The target is an mRNA interferase from Butyrivibrio, with the sequence: MVRRGEIYLADLGAGVGSEQKGERPVIIVQNNKGNKYSPTVSVVPITTKIHKSAGMPTHVLLGKIAGLDMESACMAEQVMTIDKKRLIARIGKLPENVMSRDIAKALNIQLDLKVGKKRNGKD

The starting nanobody, numbered sequentially along its chain, is: QVQLVESGGGSVQAGGSLRLSCAASGKTDSVALMGWFRQAPGKEREGVAALSIFLGRTYYADSVKGRFTVSLDNAKNTVYLQMNSLKPEDTALYYCAARRSFRKDGLDTDGYDYWGQGTQVTVSA

This is the structural model for those sequences.
């Protein structure tokens, strides 16, 4: 079972145009109830072309953590839903503070979400 | 639809160093692994070193561990092979190769989809 914050190697396929493609790491950003029951998963892809991440509020620099052996960044503007069959292997897991602070902020910016009162996410 | 161009080959005396470069162009965003292979006269092509583009994991043949280092410049789509403490046994035609799949042995010749023309390395005694 996949968990929020885990990094997986995934086969994103051939893609079209500017879509992220190929076999690359992705971050699981889906809630764990969805991770348990859905055939699909929401992911954010990872790149090693970090020179393009400067000044990008939807990118999060990750460094070499969670099983990534190269300087890496995630691209929240490329958030996508994929079938779990595209997941190949677990690479590692990001710390919760990175997920709840940095990744969440980048996703809020990408999706234009209003920052408001949060409920504990056990519903 | 990936083109690979090697450079940096040449002649050197034993104990010397050379650095090979492999510039990749075309549809490189689907490449998961890049590697170096070599073939000496009368021998089969063998894997030397390879690097995972996204994970940074490296693979080395036992005969070159500690002497050769593979590295990547992501901005230039270029893979390097730094060869130190060269021996006459390292004399060979060196090929750069790339593959789309991460799931096979990184030094397995049969897994690679794209190949360069090769660059000659000659090590004198």
């Amino acid at each position: 079972m996949v968990r929020r914050g885990e990094i997986y190697l995934a086969d994103l396929g051939a893609g079209v145009g500017s879509e992220q493609k190929g076999e690359r790491p992705v971050i699981i950003v889906q809630n764990n109830k969805g991770n348990k029951y859905s055939p699909t998963v929401s992911v954010v892809p990872i790149t090693t072309k970090i020179h393009k991440s400067a000044g990008m509020p939807t990118h999060v620099l990750l460094g070499k953590i969670a099983g990534l052996d190269m300087e890496s960044a995630c691209m929240a503007e490329q958030v996508m839903t994929i079938d779990k069959k595209r997941l190949i292997a677990r690479i590692g897991k990001l710390p919760e503070n990175v997920m709840s602070r940095d990744i969440a902020k980048a996703l809020n910016i990408q999706l234009d979400l209003k920052v408001g009162k949060k409920r504990n996410g056990k519903d | 639809q990936v083109q690979l161009v090697e450079s940096g080959g040449g002649s050197v005396q034993a104990g010397g160093s050379l650095r090979l470069s492999c510039a990749a162009s075309g549809k490189t965003d689907s490449v998961a692994l890049m590697g170096w292979f070599r073939q000496a006269p009368g021998k089969e092509r063998e894997g030397v070193a390879a690097l995972s583009i996204f994970l940074g994991r490296t693979y080395y043949a036992d005969s070159v561990k500690g002497r050769f280092t593979v590295s990547l410049d992501n901005a230039k789509n270029t893979v390097y092979l730094q060869m130190n403490s060269l021996k006459p046994e390292d004399t060979a035609l060196y090929y750069c190769a790339a593959r789309r799949s991460f799931r096979k042995d990184g030094l397995d010749t049969d897994g690679y989809d794209y190949w360069g023309q090769g660059t000659q390395v000659t090590v004198s005694a």

All structures and binding effects described here are computed predictions, and experiments might show something different.

## Step 1: F54Y and F102P

With F54Y in the binder's CDR2 and F102P in its CDR3, predicted binding deteriorates. The edits add a hydroxyl to one aromatic ring and replace another with a rigid proline. Neither design can be placed reliably on the target, so contacts offer no explanation. The starting design remains the current lead.

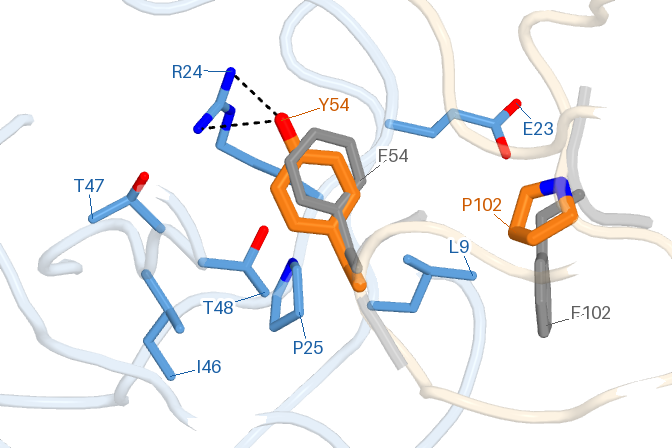
F54Y and F102P with target L9, E23, R24 and P25; old side chains are gray, new ones orange and target residues blue. Here and below, any dashes link polar atoms that lie close in one sampled model; the description keeps to bonds found in a majority of the models.

## Step 2: L51G and S101D

L51G in CDR2 and S101D in CDR3 seem to diminish predicted affinity. One removes a hydrophobic side chain and the other adds a negative charge, but the binding geometry stays too uncertain to interpret either. Both are discarded.

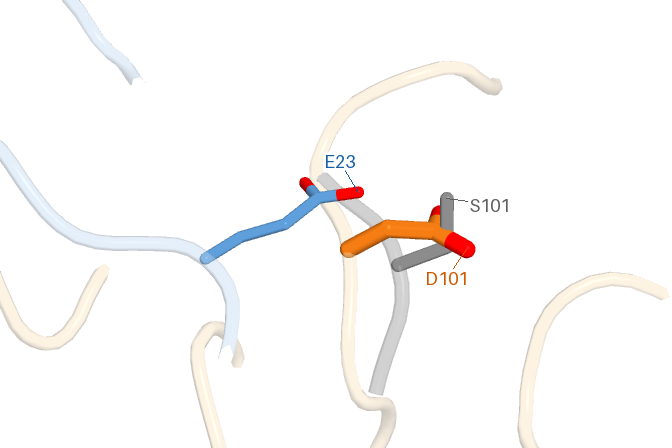
S101D with target E23.

## Step 3: K27D and F102L

Combining K27D in CDR1 with F102L gives a binder predicted to be far tighter than the current lead. A defined complex emerges: binder D27 forms a salt bridge with target K21, which the former lysine may have repelled. Binder L102 rests against target L9 and makes a backbone hydrogen bond to target E23. Their contributions cannot be separated, and both edits are carried forward.

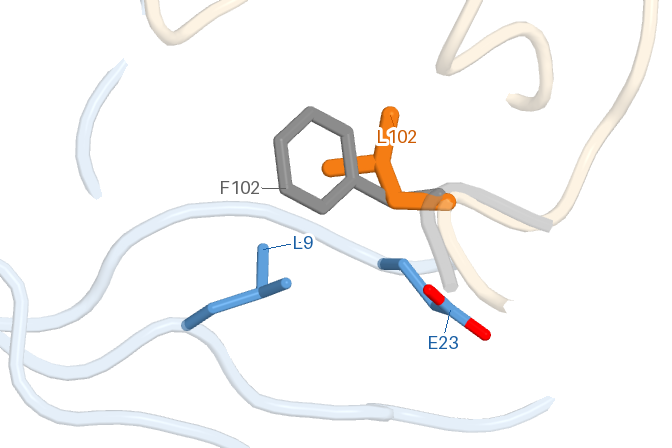
F102L with target L9 and E23.

## Step 4: D29S and L55F

The binder bearing D29S in CDR1 and L55F in CDR2 is expected to engage the target less tightly than the current lead does. Serine keeps the backbone hydrogen bond to target R24 but loses the salt bridge to K49. Phenylalanine packs against target P25 as well as I91, yet gives up leucine's main-chain bond with D69. The added packing apparently fails to repay these polar losses, and neither edit is kept.

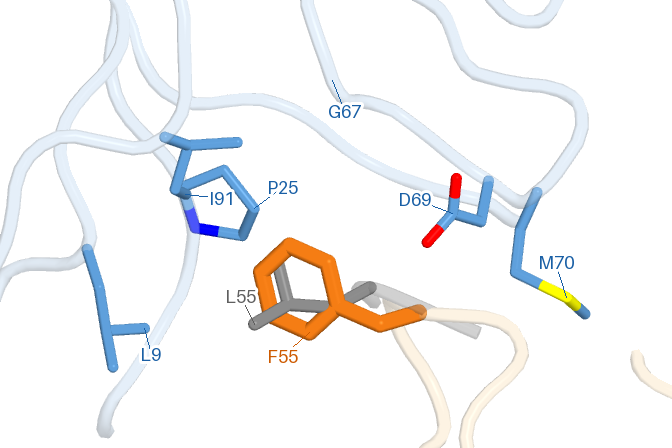
L55F with target P25, D69 and I91.

## Step 5: S30N and S101R

Against the current lead, the variant with S30N in CDR1 and S101R ranks about equally for predicted binding. Binder position 30, previously without a stable partner, only grazes target G13 and G22. R101 trades serine's hydrogen bond to target E23 for salt bridges with D11 and E23, while binder R103 loses its packing against target I88. These changes may cancel, and the current lead stands.

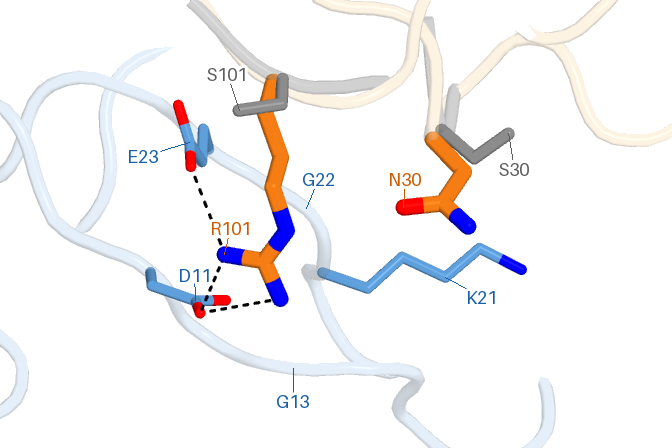
S101R and S30N with target D11, G13, G22 and E23.

## Step 6: D29A and R103Y

With D29A and the CDR3 edit R103Y, the modelled interface is far worse than that of the current lead. Alanine cannot form the salt bridge to target K49, and tyrosine replaces a flexible, positive side chain that lay against target I88. The binder no longer has a reliable placement. Either edit could be responsible, and both are dropped.

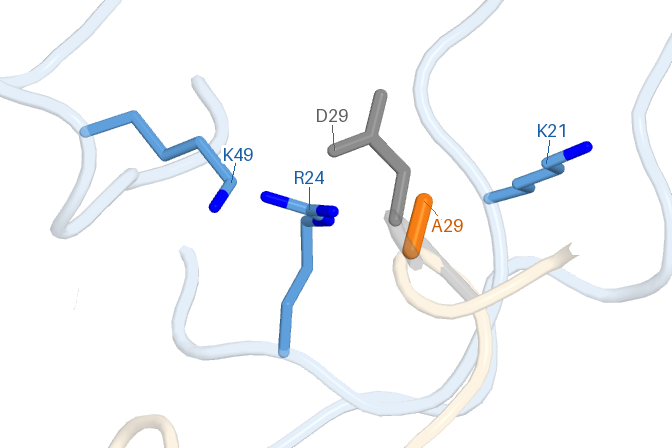
D29A with target K21, R24 and K49.

## Step 7: S101F and R103Y

For the S101F and R103Y variant, predicted binding deteriorates sharply. Two bulky rings replace the serine bonded to target E23 and the arginine beside target I88, and no well-defined complex remains. Aromatic residues may fit this partly acidic patch poorly. R103Y has now accompanied two large losses, though never alone, and the pair is rejected.

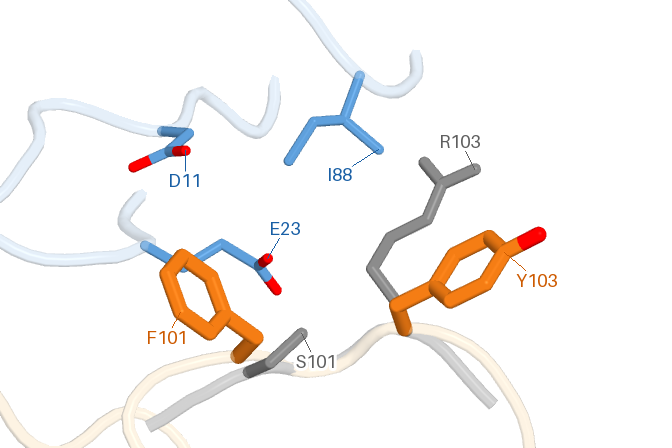
S101F and R103Y with target D11, E23 and I88.

## Step 8: L55Y and L102Q

L55Y and L102Q seem to diminish computed affinity greatly. The original leucines lie against target I91 and L9, respectively, whereas the variant's orientation is uncertain. Introducing polar groups at both hydrophobic contacts is a plausible cause, and the leucines stay.

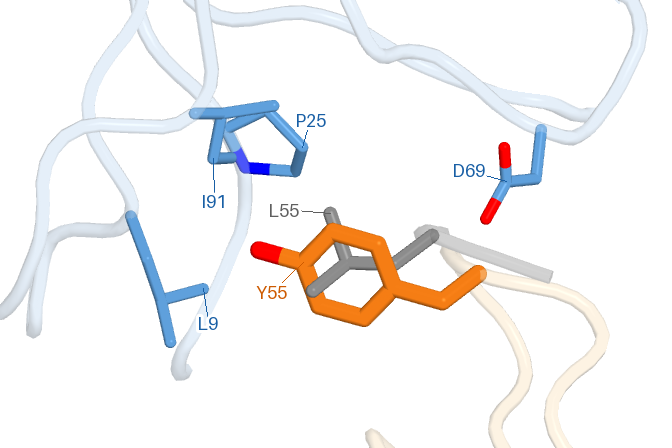
L55Y with target L9, P25, D69 and I91.

## Step 9: I53L and R100F

I53L in CDR2 and R100F in CDR3 yield a binder predicted to be tighter than the current lead. Where I53 only brushed target T48 and M70, L53 makes a backbone hydrogen bond to T48. Where R100 scarcely reached target E23, F100 bonds with it main chain to main chain. Because these bonds involve backbone, the new side chains may act by reseating the loops.

Elsewhere, binder D29 switches its salt bridge from target K49 to K52, binder S30 meets target K21, and framework N74 bonds to the backbone of target T48. Binder L55 loses its hold on target D69 and I91. Both edits enter the current lead.

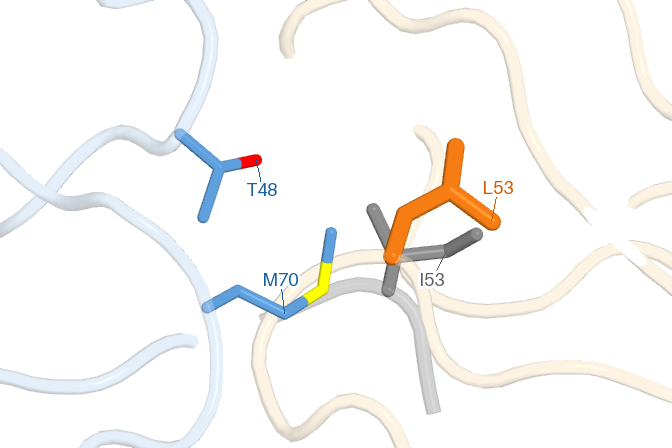
I53L with target T48 and M70.

## Step 10: F54Y and F100A

The binder bearing F54Y and F100A is predicted to engage the target far less tightly than the current lead. Y54 still packs against target R24 and P25 and adds a hydrogen bond to R24, while A100 preserves the main-chain bond to target E23. Target K49 exchanges binder N74 for binder T28 and D29. These contacts do not explain so large a loss, and both phenylalanines are retained.

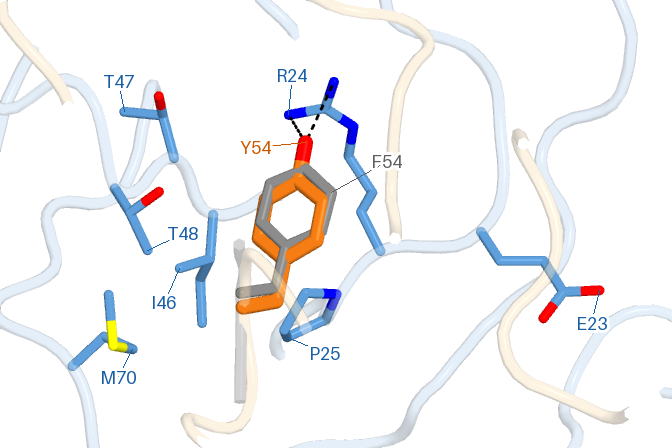
F54Y with target E23, R24, P25 and T48.

## Step 11: L53P and R103I

Compared with the current lead, the L53P and R103I variant ranks lower for computed binding. Proline keeps the backbone bond to target T48. In the current lead, R103 forms salt bridges with target D11 and E23 and packs against I88, but isoleucine finds no lasting partner. Binder N74 and S101 also lose hydrogen bonds. The missing positive charge probably contributes, and neither edit is adopted.

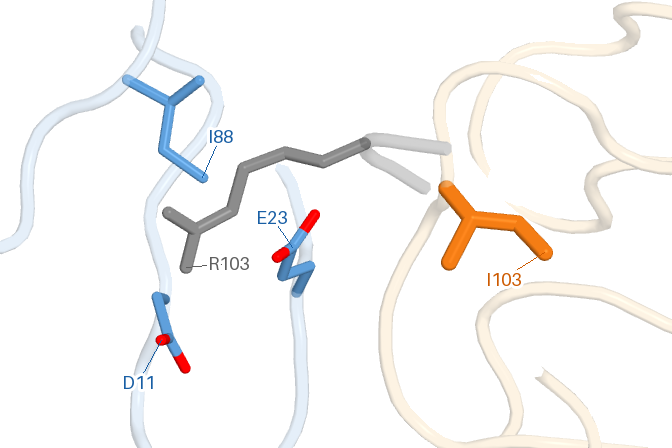
R103I with target D11, E23 and I88.

## Step 12: L53I and L102P

The interface predicted for L53I with L102P is far worse than that of the current lead. The binder's position becomes uncertain, and with it the backbone bonds to target T48 and E23 and the packing against L9. Proline lacks an amide hydrogen and restricts the backbone, so it may disrupt CDR3, although the reversion at binder position 53 could also matter. Both edits are discarded.

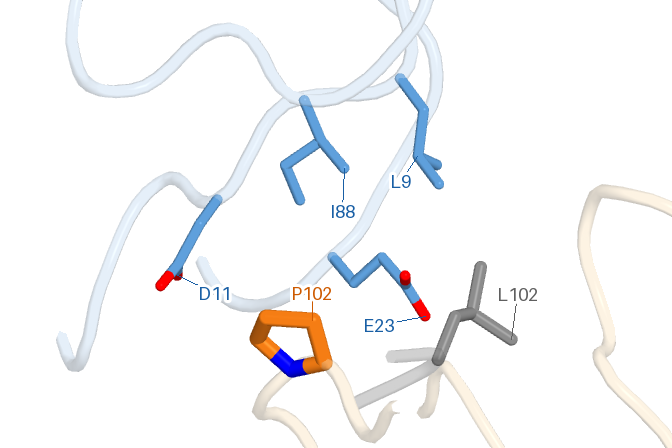
L102P with target L9, D11, E23 and I88.

## Step 13: L55A and G56S

With L55A and G56S, both in CDR2, predicted binding persists essentially unchanged. Binder L55 now only skims target P25, D69, M70 and I91, so shortening it probably costs little. Serine adds hydrogen bonds with target D69 where glycine merely brushed M70, without evident net benefit. This edge of the interface appears tolerant, and the current lead stands.

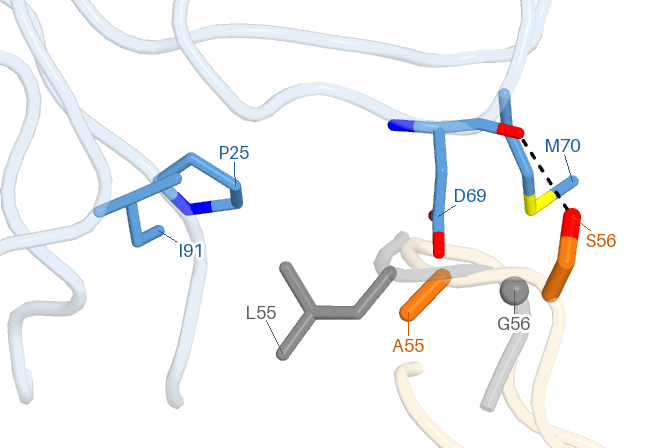
L55A and G56S with target P25, D69, M70 and I91.

## Step 14: D29Y and L102I

D29Y and L102I together seem to reduce modelled affinity. Tyrosine keeps the backbone bond to target R24 and lies against K49 and K52, but cannot reproduce aspartate's salt bridge with K52. Isoleucine preserves leucine's contacts with target L9 and E23. The lost charge is therefore the likelier cause, and the pair is not carried forward.

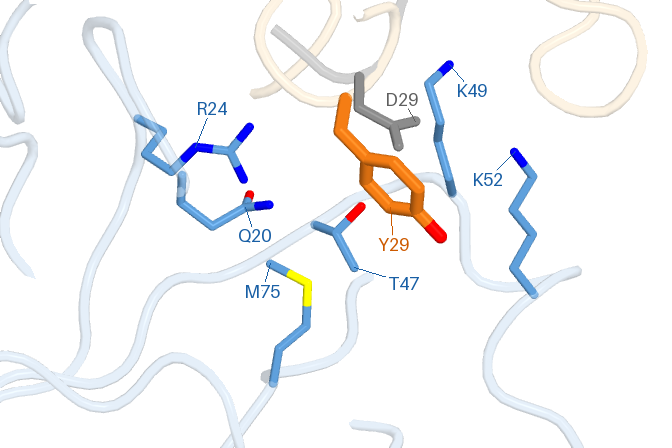
D29Y with target R24, K49 and K52.

## Step 15: D27E and D29Y

D27E with D29Y gives a binder predicted to be looser than the current lead. The longer glutamate maintains the salt bridge to target K21, while tyrosine packs against target T47, K49 and K52 at the expense of an ion pair. Every variant lacking binder D29 has fared worse, which suggests that these lysines favor an acidic partner. Both aspartates stay.

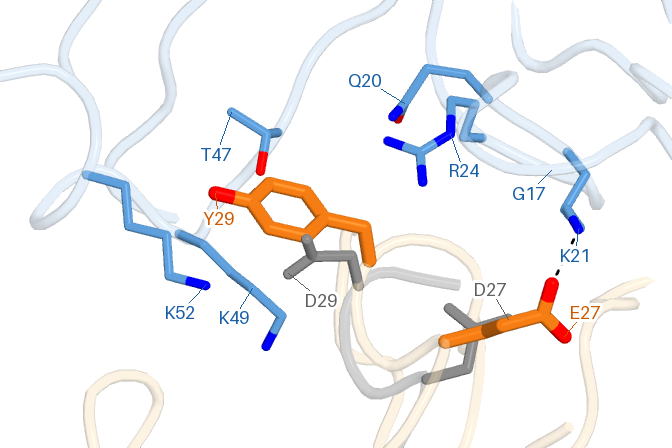
D29Y and D27E with target K21, T47, K49 and K52.

## Step 16: D27K and L53I

The binder bearing the reversions D27K and L53I is expected to engage the target far less tightly than the current lead. No dependable arrangement of the complex remains. Lysine puts a positive charge where aspartate paired with target K21, and isoleucine replaces the leucine bonded to target T48. An earlier lead accommodated I53, which points toward charge repulsion without isolating it. Neither reversion is kept.

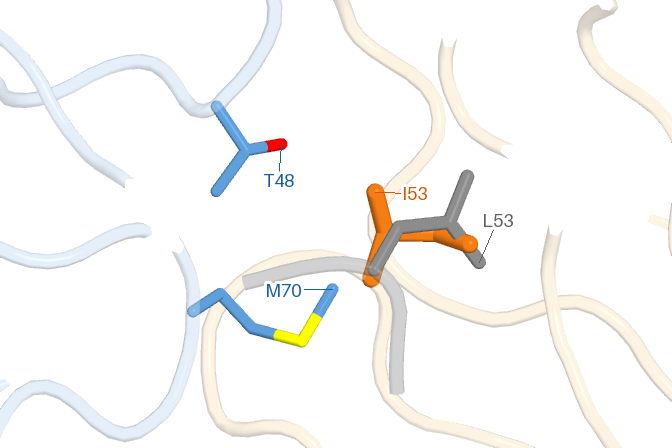
L53I with target T48 and M70.

## Step 17: S101T and L102I

Set against the current lead, the S101T and L102I variant ranks higher for predicted binding. Threonine replaces serine's hydrogen bond to target E23 with packing against that residue. Isoleucine keeps the contact with target L9 and the backbone bond to E23, and now packs against E23 too. The two β-branched residues may fit more closely and steady an extended loop, though neither is tested alone. Both are carried forward.

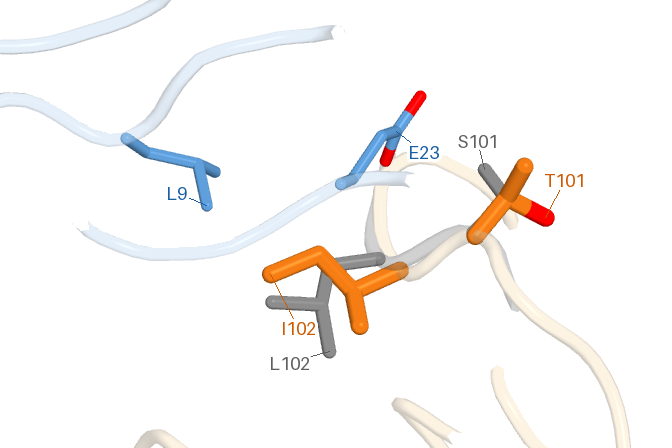
L102I and S101T with target L9 and E23.

## The resulting design and the target's preferences

The best design carries K27D, I53L, R100F, S101T and F102I. It is predicted to bind far better than the starting nanobody, with moderate confidence in the modelled interface.

Its sequence is: QVQLVESGGGSVQAGGSLRLSCAASGDTDSVALMGWFRQAPGKEREGVAALSLFLGRTYYADSVKGRFTVSLDNAKNTVYLQMNSLKPEDTALYYCAARFTIRKDGLDTDGYDYWGQGTQVTVSA

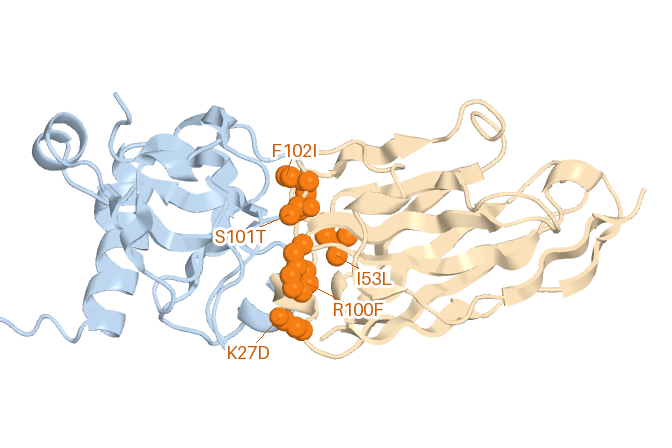
The final complex, with the target pale blue, the binder pale orange and side chains that differ from the start as orange spheres.

In CDR1, the predictions favor acidic residues at positions 27 and 29, facing target K21 and K52. In CDR2, they favor leucine at 53 beside target T48 and phenylalanine at 54 against target R24 and P25, while positions 55 and 56 appear more permissive. The unedited framework also contributes: binder N74 bonds with target T48 and K49, binder N77 with K49, and binder A75 packs against target H51.

In CDR3, the favored arrangement surrounds target E23 with backbone bonds and packing. It uses phenylalanine at 100, a compact threonine at 101, a branched aliphatic residue at 102 against target L9, and arginine at 103 to pair with target D11 and E23.

Because all edits come in pairs, the preferences at single positions remain inferences. Within that limit, the predictions argue against lysine at binder position 27, loss of the acid at 29, tyrosine at 54, proline or glutamine at 102, and an uncharged residue at 103. They favor keeping the complementary charges of CDR1 and CDR3 over trading them for bulkier packing.